# Editing a nanobody against a tetratricopeptide repeat protein

The target was a bacterial tetratricopeptide repeat protein.

Target sequence: MQEGQIGNAIELYRDILADSPRNVKARNNLGVLYDELGHPELALEQFEAAEGIDPQNIEVLTNYGSALAVLARYGEAEQLLLRALAIEPDSVVARASVGILNFRRGAYAAAELELRWVCEQDRESARAFYYHGETLNRLGRFDEALVALERATVLEPKNSRAFYTLGHLYDRKHMIEEATLMYRQARNYSENKPHPNELTRGEVRGY

Starting nanobody, numbered sequentially along the chain: DVQLVESGGGLVQPGGSLRLSCAASESIFSINFMAWYRQGPGEQRELVAVIFADGSTKYADSVKGRFTISRDNAKNMVYLLMSNLRPEDTAVYYCNRLALDPWGQGTQVTVSS

Predicted structure:
Amino acid sequence: MQEGQIGNAIELYRDILADSPRNVKARNNLGVLYDELGHPELALEQFEAAEGIDPQNIEVLTNYGSALAVLARYGEAEQLLLRALAIEPDSVVARASVGILNFRRGAYAAAELELRWVCEQDRESARAFYYHGETLNRLGRFDEALVALERATVLEPKNSRAFYTLGHLYDRKHMIEEATLMYRQARNYSENKPHPNELTRGEVRGY
Amino acid sequence: DVQLVESGGGLVQPGGSLRLSCAASESIFSINFMAWYRQGPGEQRELVAVIFADGSTKYADSVKGRFTISRDNAKNMVYLLMSNLRPEDTAVYYCNRLALDPWGQGTQVTVSS
């Protein structure tokens, strides 16, 4: 979705909330849109309000926790995700968010366990394979990382970060031609699409 | 673990053509990078061609215009069509998931000099 289309959607949800300020779905959707635009404080404001209205909403708890994890507020993120899992212990989305939280805070062994399970439950999740592969890379399980990241690029061909990590993995194997191919793929896709929401990424980030 | 078995090699004259086959033991639908490598006598193994899941391809400069990599996901096959063969194409050819261990036995291509 282009920024103009996101801006139009934001105005629609703000209009809905002006008339119906307790609409949890609208607040959750607005929070997600603020995350997509890189406005993390505005996103958290909406998720916090939605959580206050419906504290048992698993989608809100998961989105709120994921947003906090991106901001490195790991303890708060964990509390929200554990509440989501207390309601639905086998939520694939919530367990994926726990796995990604653990990856972000450097708990790679714990992240690998969660993300392995998520990948088994959802063989089509590009995001889960991506973070599982990145986790395996940090654990030094390089051939497993290659396989997981390769799967992520099948599921999401424009994931430039996955290709970049593949390039590094091939460099470690002294496979210069293969690494070069991966870096070119990473560069091609980074110029065409914003990377998944990373609050520390400014913006123009060349290869 | 996906097992890859190469076949189709043989002795050919310069200018000839040959089609190599790579049979996979499991579905290759979810594998992005299928590749052919070759290793001549006393040389290091070199990347010859790569085919991505989206059908796009990349070739070593030494074979561009002469070799064509393709894949048939329904049959779990990867192919290398080699044309206008030269003596310097003589090598053992390997199919691989872009340099992951283990490697197969390969298939010998010999172009008479």

Every structure and effect described here came from computational prediction rather than measurement.

## K58M and L98Y

When K58M and L98Y were put into the starting binder, predicted affinity fell sharply. Lys58 had rested on target Leu181, while Leu98 had packed against target Tyr170 and Glu178, with a backbone hydrogen bond to Tyr170. The mutant could not be placed reliably, so neither edit could be singled out. Both were dropped.

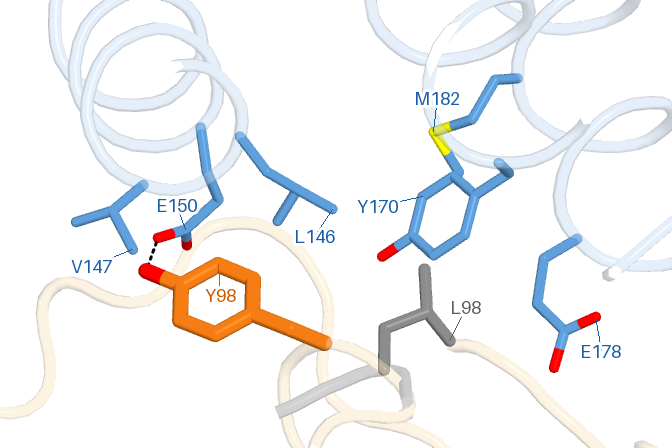
L98Y, with the old side chain in gray, the new in orange, and target residues including Tyr170 and Glu178 in blue. Only one of the repeated predictions is pictured each time, with dashes for its possible hydrogen bonds; the description keeps to bonds found in a majority of the models.

## S30R

The S30R mutant showed far poorer predicted binding than the starting design. Ser30, in CDR1, had lain against target Arg151. No dependable complex emerged with arginine, leaving no new contacts to explain the loss, and serine was kept.

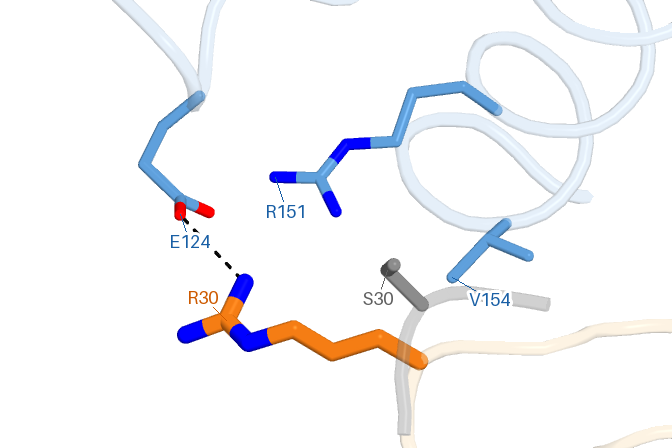
S30R with target Glu124, Arg151 and Val154.

## L100Y

L100Y moved computed binding up from that of the starting design. In CDR3, Leu100 had packed only against target Leu146. Tyrosine kept that contact, reached Val147 and hydrogen-bonded to Glu150, and its broader coverage of this partly nonpolar, partly acidic helix probably helped. Binder Leu47 also gained a backbone hydrogen bond to target Glu177. This mutant became the current lead.

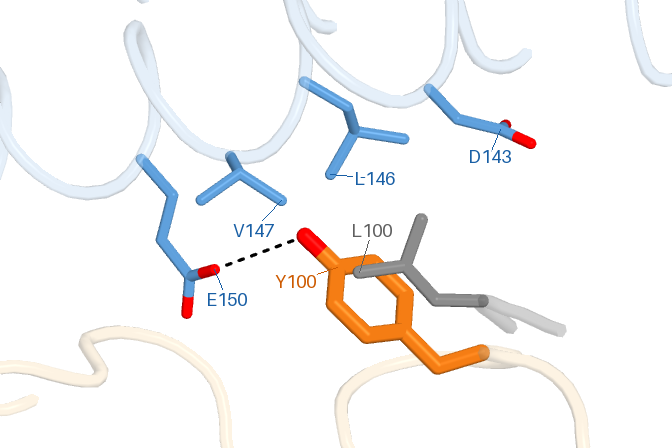
L100Y with target Leu146, Val147 and Glu150.

## F29L and K58P

In the mutant with F29L and K58P, modelled recognition of the target was better. Leu29, like the phenylalanine before it, only grazed target Val154. In CDR2, Pro58 kept lysine's contact with target Leu181 and added Arg184, a neighbor that may suit an uncharged ring better than a positive side chain.

Elsewhere, binder Asp54 gained a hydrogen bond to target Gln185, while binder Phe33 lost its backbone bond to target Glu150. The edits could not be credited separately, and both were carried forward.

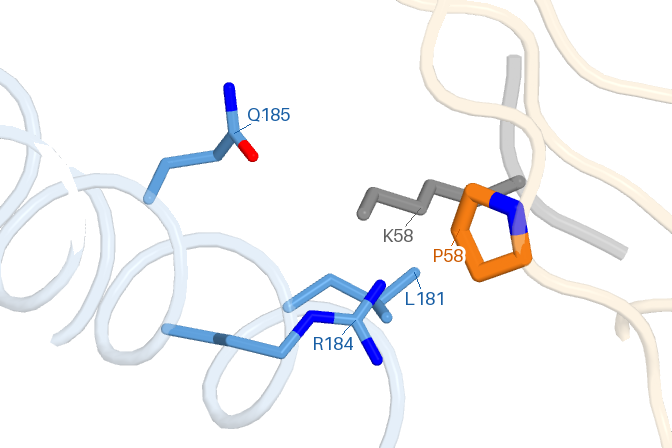
K58P with target Leu181, Arg184 and Gln185.

## P58L and Y100L

Carrying P58L and Y100L, the binder was severely impaired in predicted binding relative to the current lead. Leu58 touched the same target residues as proline, but Leu100 gave up target Val147, and binder Asp54 lost hydrogen bonds to target Gln185 and Tyr189. Undoing the earlier tyrosine gain plausibly contributed, although P58L may have too. Neither edit was kept.

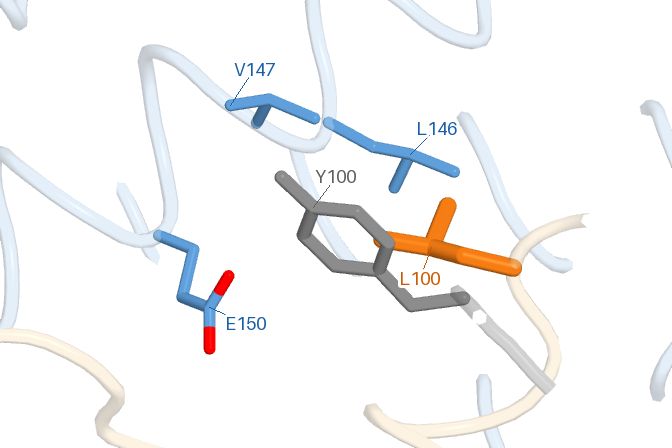
Y100L with target Leu146, Val147 and Glu150.

## S30Y and A99G

When S30Y and A99G were introduced, predicted affinity rose. Ser30 had only brushed the target in the current lead, whereas Tyr30 packed against target Glu124, Arg151 and Leu155 and hydrogen-bonded to Glu124. In CDR3, Gly99 largely surrendered alanine's contact with target Met175. Binder Phe33 regained its backbone bond to target Glu150.

Tyrosine's broad ring and polar tip offered a plausible explanation, but its effect was not isolated. Both edits joined the current lead.

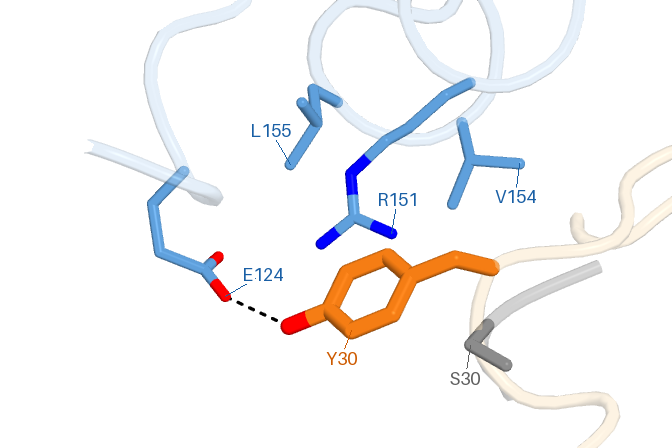
S30Y with target Glu124, Arg151 and Leu155.

## F33K and Y100T

The mutant with F33K and Y100T showed much poorer computed binding. Phe33, in CDR1, had nestled among target Glu150, Phe163, Leu166 and Met182, of which lysine retained only Met182. Thr100 traded tyrosine's partners for target Lys173 and Met175. A charge in a largely hydrophobic site and a shorter side chain at position 100 could each have been costly. Both edits were discarded.

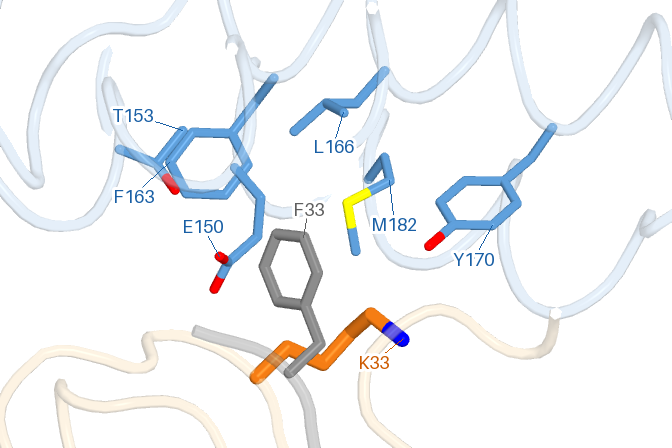
F33K with target Glu150, Phe163, Leu166 and Met182.

## F52S

F52S sent predicted binding far below that of the current lead. Phe52, in CDR2, had lain against target Met182 and Gln185, but serine found no lasting partner. Binder Phe33 also lost its packing against target Glu150 and Leu166. The small polar residue probably lacked the nonpolar bulk this site needed, and phenylalanine stayed.

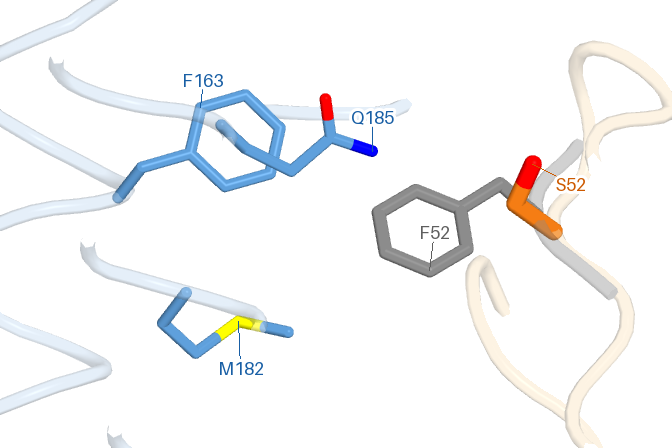
F52S with target Phe163, Met182 and Gln185.

## Y30R and I31F

With Y30R and I31F, modelled recognition was essentially intact. Arg30 lost tyrosine's hold on target Glu124 and Leu155 and merely skimmed Arg151 and Val154. Phe31, like isoleucine, hardly met the target. Binder Asn32 and Asp54 gained hydrogen bonds to target Thr153 and Gln185, respectively, perhaps in compensation. The contacts did not explain why arginine was tolerated here but not in the starting design. The current lead stood.

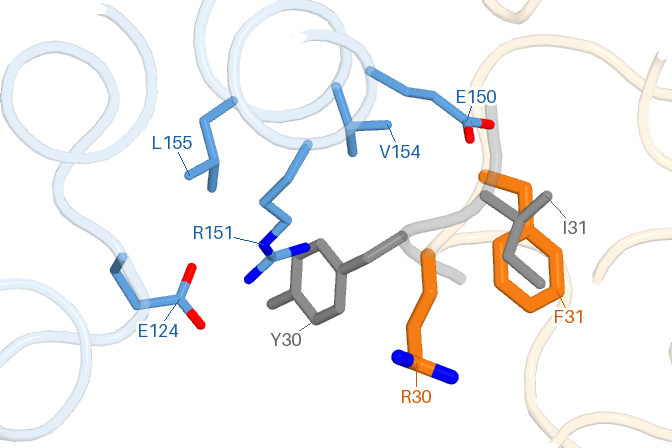
Y30R and I31F with target Glu124, Glu150, Arg151 and Val154.

## I31M

Carrying I31M, the binder was about unchanged in predicted binding. Either side chain at this CDR1 position only grazed target Glu150 and Val154, suggesting a peripheral role. Binder Phe33 lost contact with target Phe163 at no evident cost. The edit was not adopted.

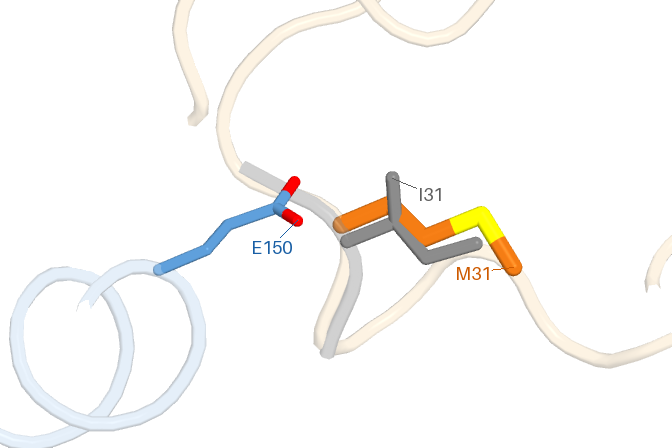
I31M with target Glu150.

## Y30H and F52S

When Y30H and F52S went into the binder, expected affinity dropped steeply. The nanobody docked differently: His30 still touched target Glu124 but hydrogen-bonded to Asp122 and, backbone to backbone, Val204. Ser52 bonded to target Asn29 in place of phenylalanine's packing against Met182 and Gln185. Since F52S alone had been very damaging, little could be inferred about histidine. Neither edit was retained.

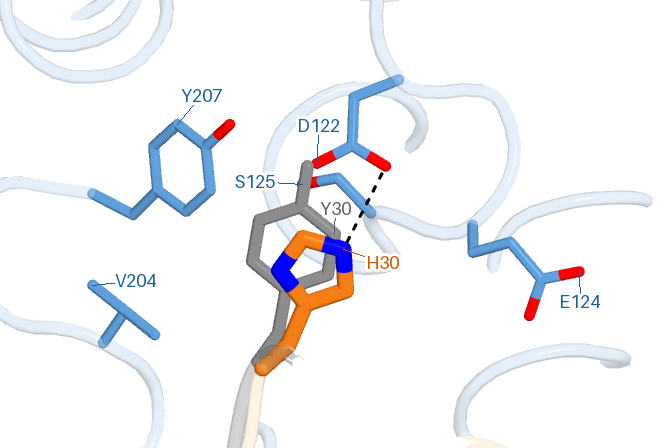
Y30H, with the old binder laid onto the new pose, beside target Asp122, Glu124, Ser125 and Val204.

## F33N and D54L

The mutant with F33N and D54L showed far weaker predicted binding. Asn33 lost phenylalanine's hydrophobic contacts and scarcely reached target Glu150. In CDR2, Asp54 had only skirted target Gln185 and Tyr189, while leucine packed against Pro157, Lys158 and Tyr189. That added packing apparently could not replace the ring at position 33, though neither edit was tested alone. Both were set aside.

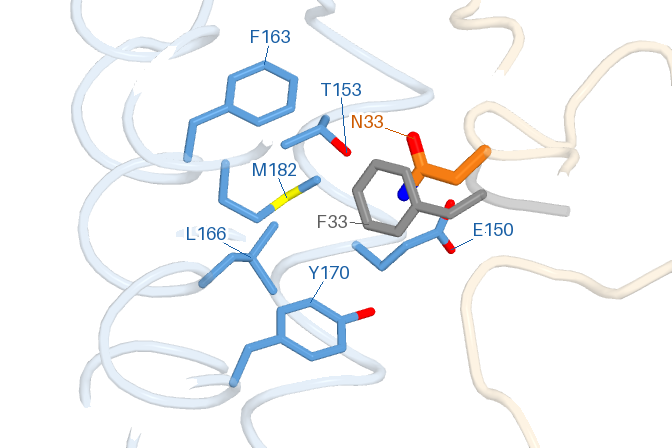
F33N with target Glu150, Phe163, Leu166 and Met182.

## R97Y and L98Y

R97Y and L98Y took computed binding far down from the current lead. These CDR3 edits removed Arg97, which had formed a salt bridge with target Glu150, and enlarged the residue lying against target Tyr170 and Glu178. No trustworthy binding arrangement resulted. Lost charge pairing and crowding were both possible causes, and the edits were dropped.

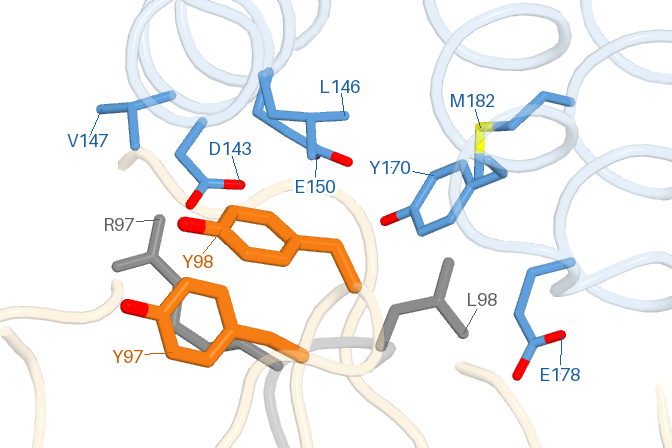
R97Y and L98Y with target Glu150, Tyr170 and Glu178.

## F52I and Y100M

In the mutant with F52I and Y100M, predicted recognition was roughly preserved. Ile52 rested on target Leu181 instead of Met182 and Gln185. Met100 packed against target Leu146 and Glu150 without tyrosine's hydrogen bond, so sizeable nonpolar side chains seemed able to stand in for both rings. Binder Phe33 shed the same contacts as with F52S, suggesting that those losses alone had not caused the earlier decline. The current lead was kept.

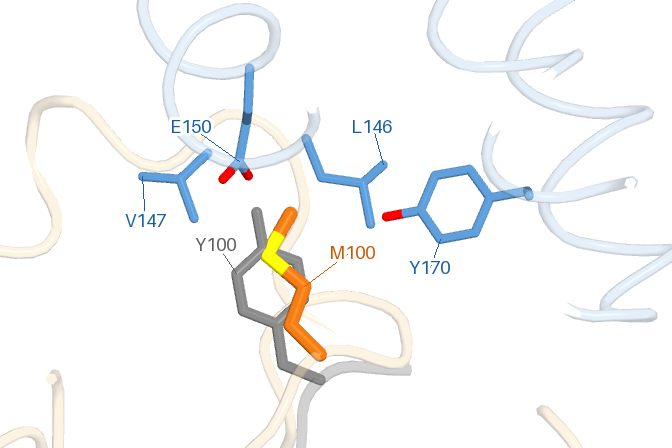
Y100M with target Leu146, Val147 and Glu150.

## F52N and D54M

Carrying F52N and D54M, the binder was greatly impaired in modelled binding. Phe52 had packed against target Met182 and Gln185, with Asp54 at the fringe, but the mutant gave no credible complex to compare. The result fitted a need for hydrophobic bulk at position 52, without excluding harm from D54M. Neither edit was kept.

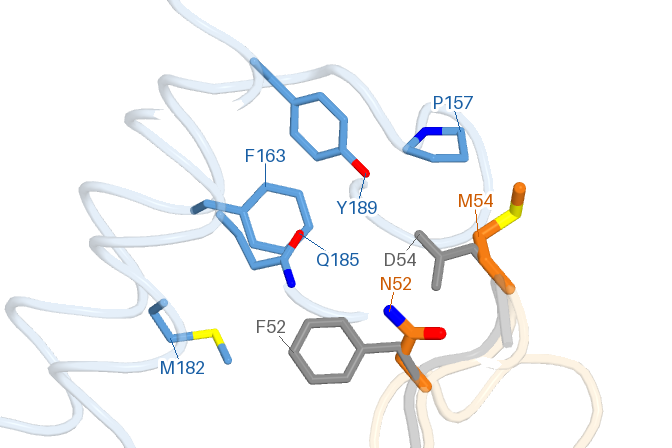
F52N and D54M with target Met182, Gln185 and Tyr189.

## The resulting design

The best design carried F29L, S30Y, K58P, A99G and L100Y. Its interface was modelled with confidence, and its predicted binding was far better than at the start.

Final sequence: DVQLVESGGGLVQPGGSLRLSCAASESILYINFMAWYRQGPGEQRELVAVIFADGSTPYADSVKGRFTISRDNAKNMVYLLMSNLRPEDTAVYYCNRLGYDPWGQGTQVTVSS

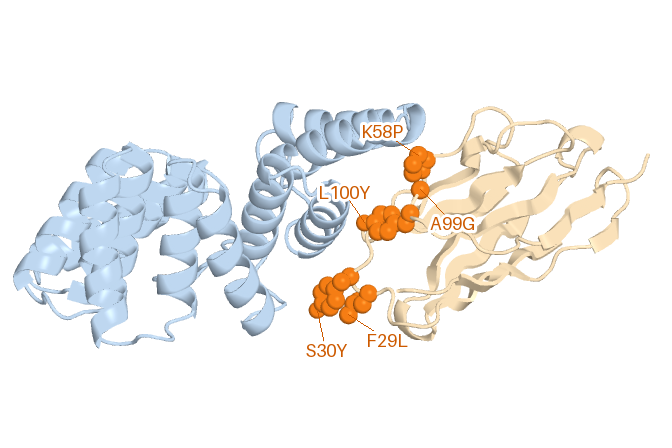
The whole final complex, with the target pale blue, the binder pale orange and side chains that differ from the start as orange spheres.

## What this target wants from a binder

The predictions favored hydrophobic packing against the target's helices: binder Phe33 against target Phe163, Leu166 and Met182, with a substantial nonpolar residue at binder position 52. They also favored tyrosine over leucine at position 100, spanning target Leu146, Val147 and Glu150, although methionine was tolerated alongside F52I. Binder Tyr30 near target Glu124 and binder Pro58 on target Leu181 each arrived in a favorable pair of edits, while position 31 accepted other nonpolar residues.

The favored design retained a polar network, with binder Arg97 and the backbones of Asn32 and Phe33 engaging target Glu150. Binder Tyr37 bonded to target Glu178, and the backbone of binder Leu98 to target Tyr170.

The clearest thing to avoid was serine at binder position 52. On the weaker evidence of paired edits, the predictions also disfavored asparagine there, polar or charged residues at 33, threonine at 100, and tyrosine at 97 or 98. Arginine at 30 was a risk that depended on the surrounding sequence.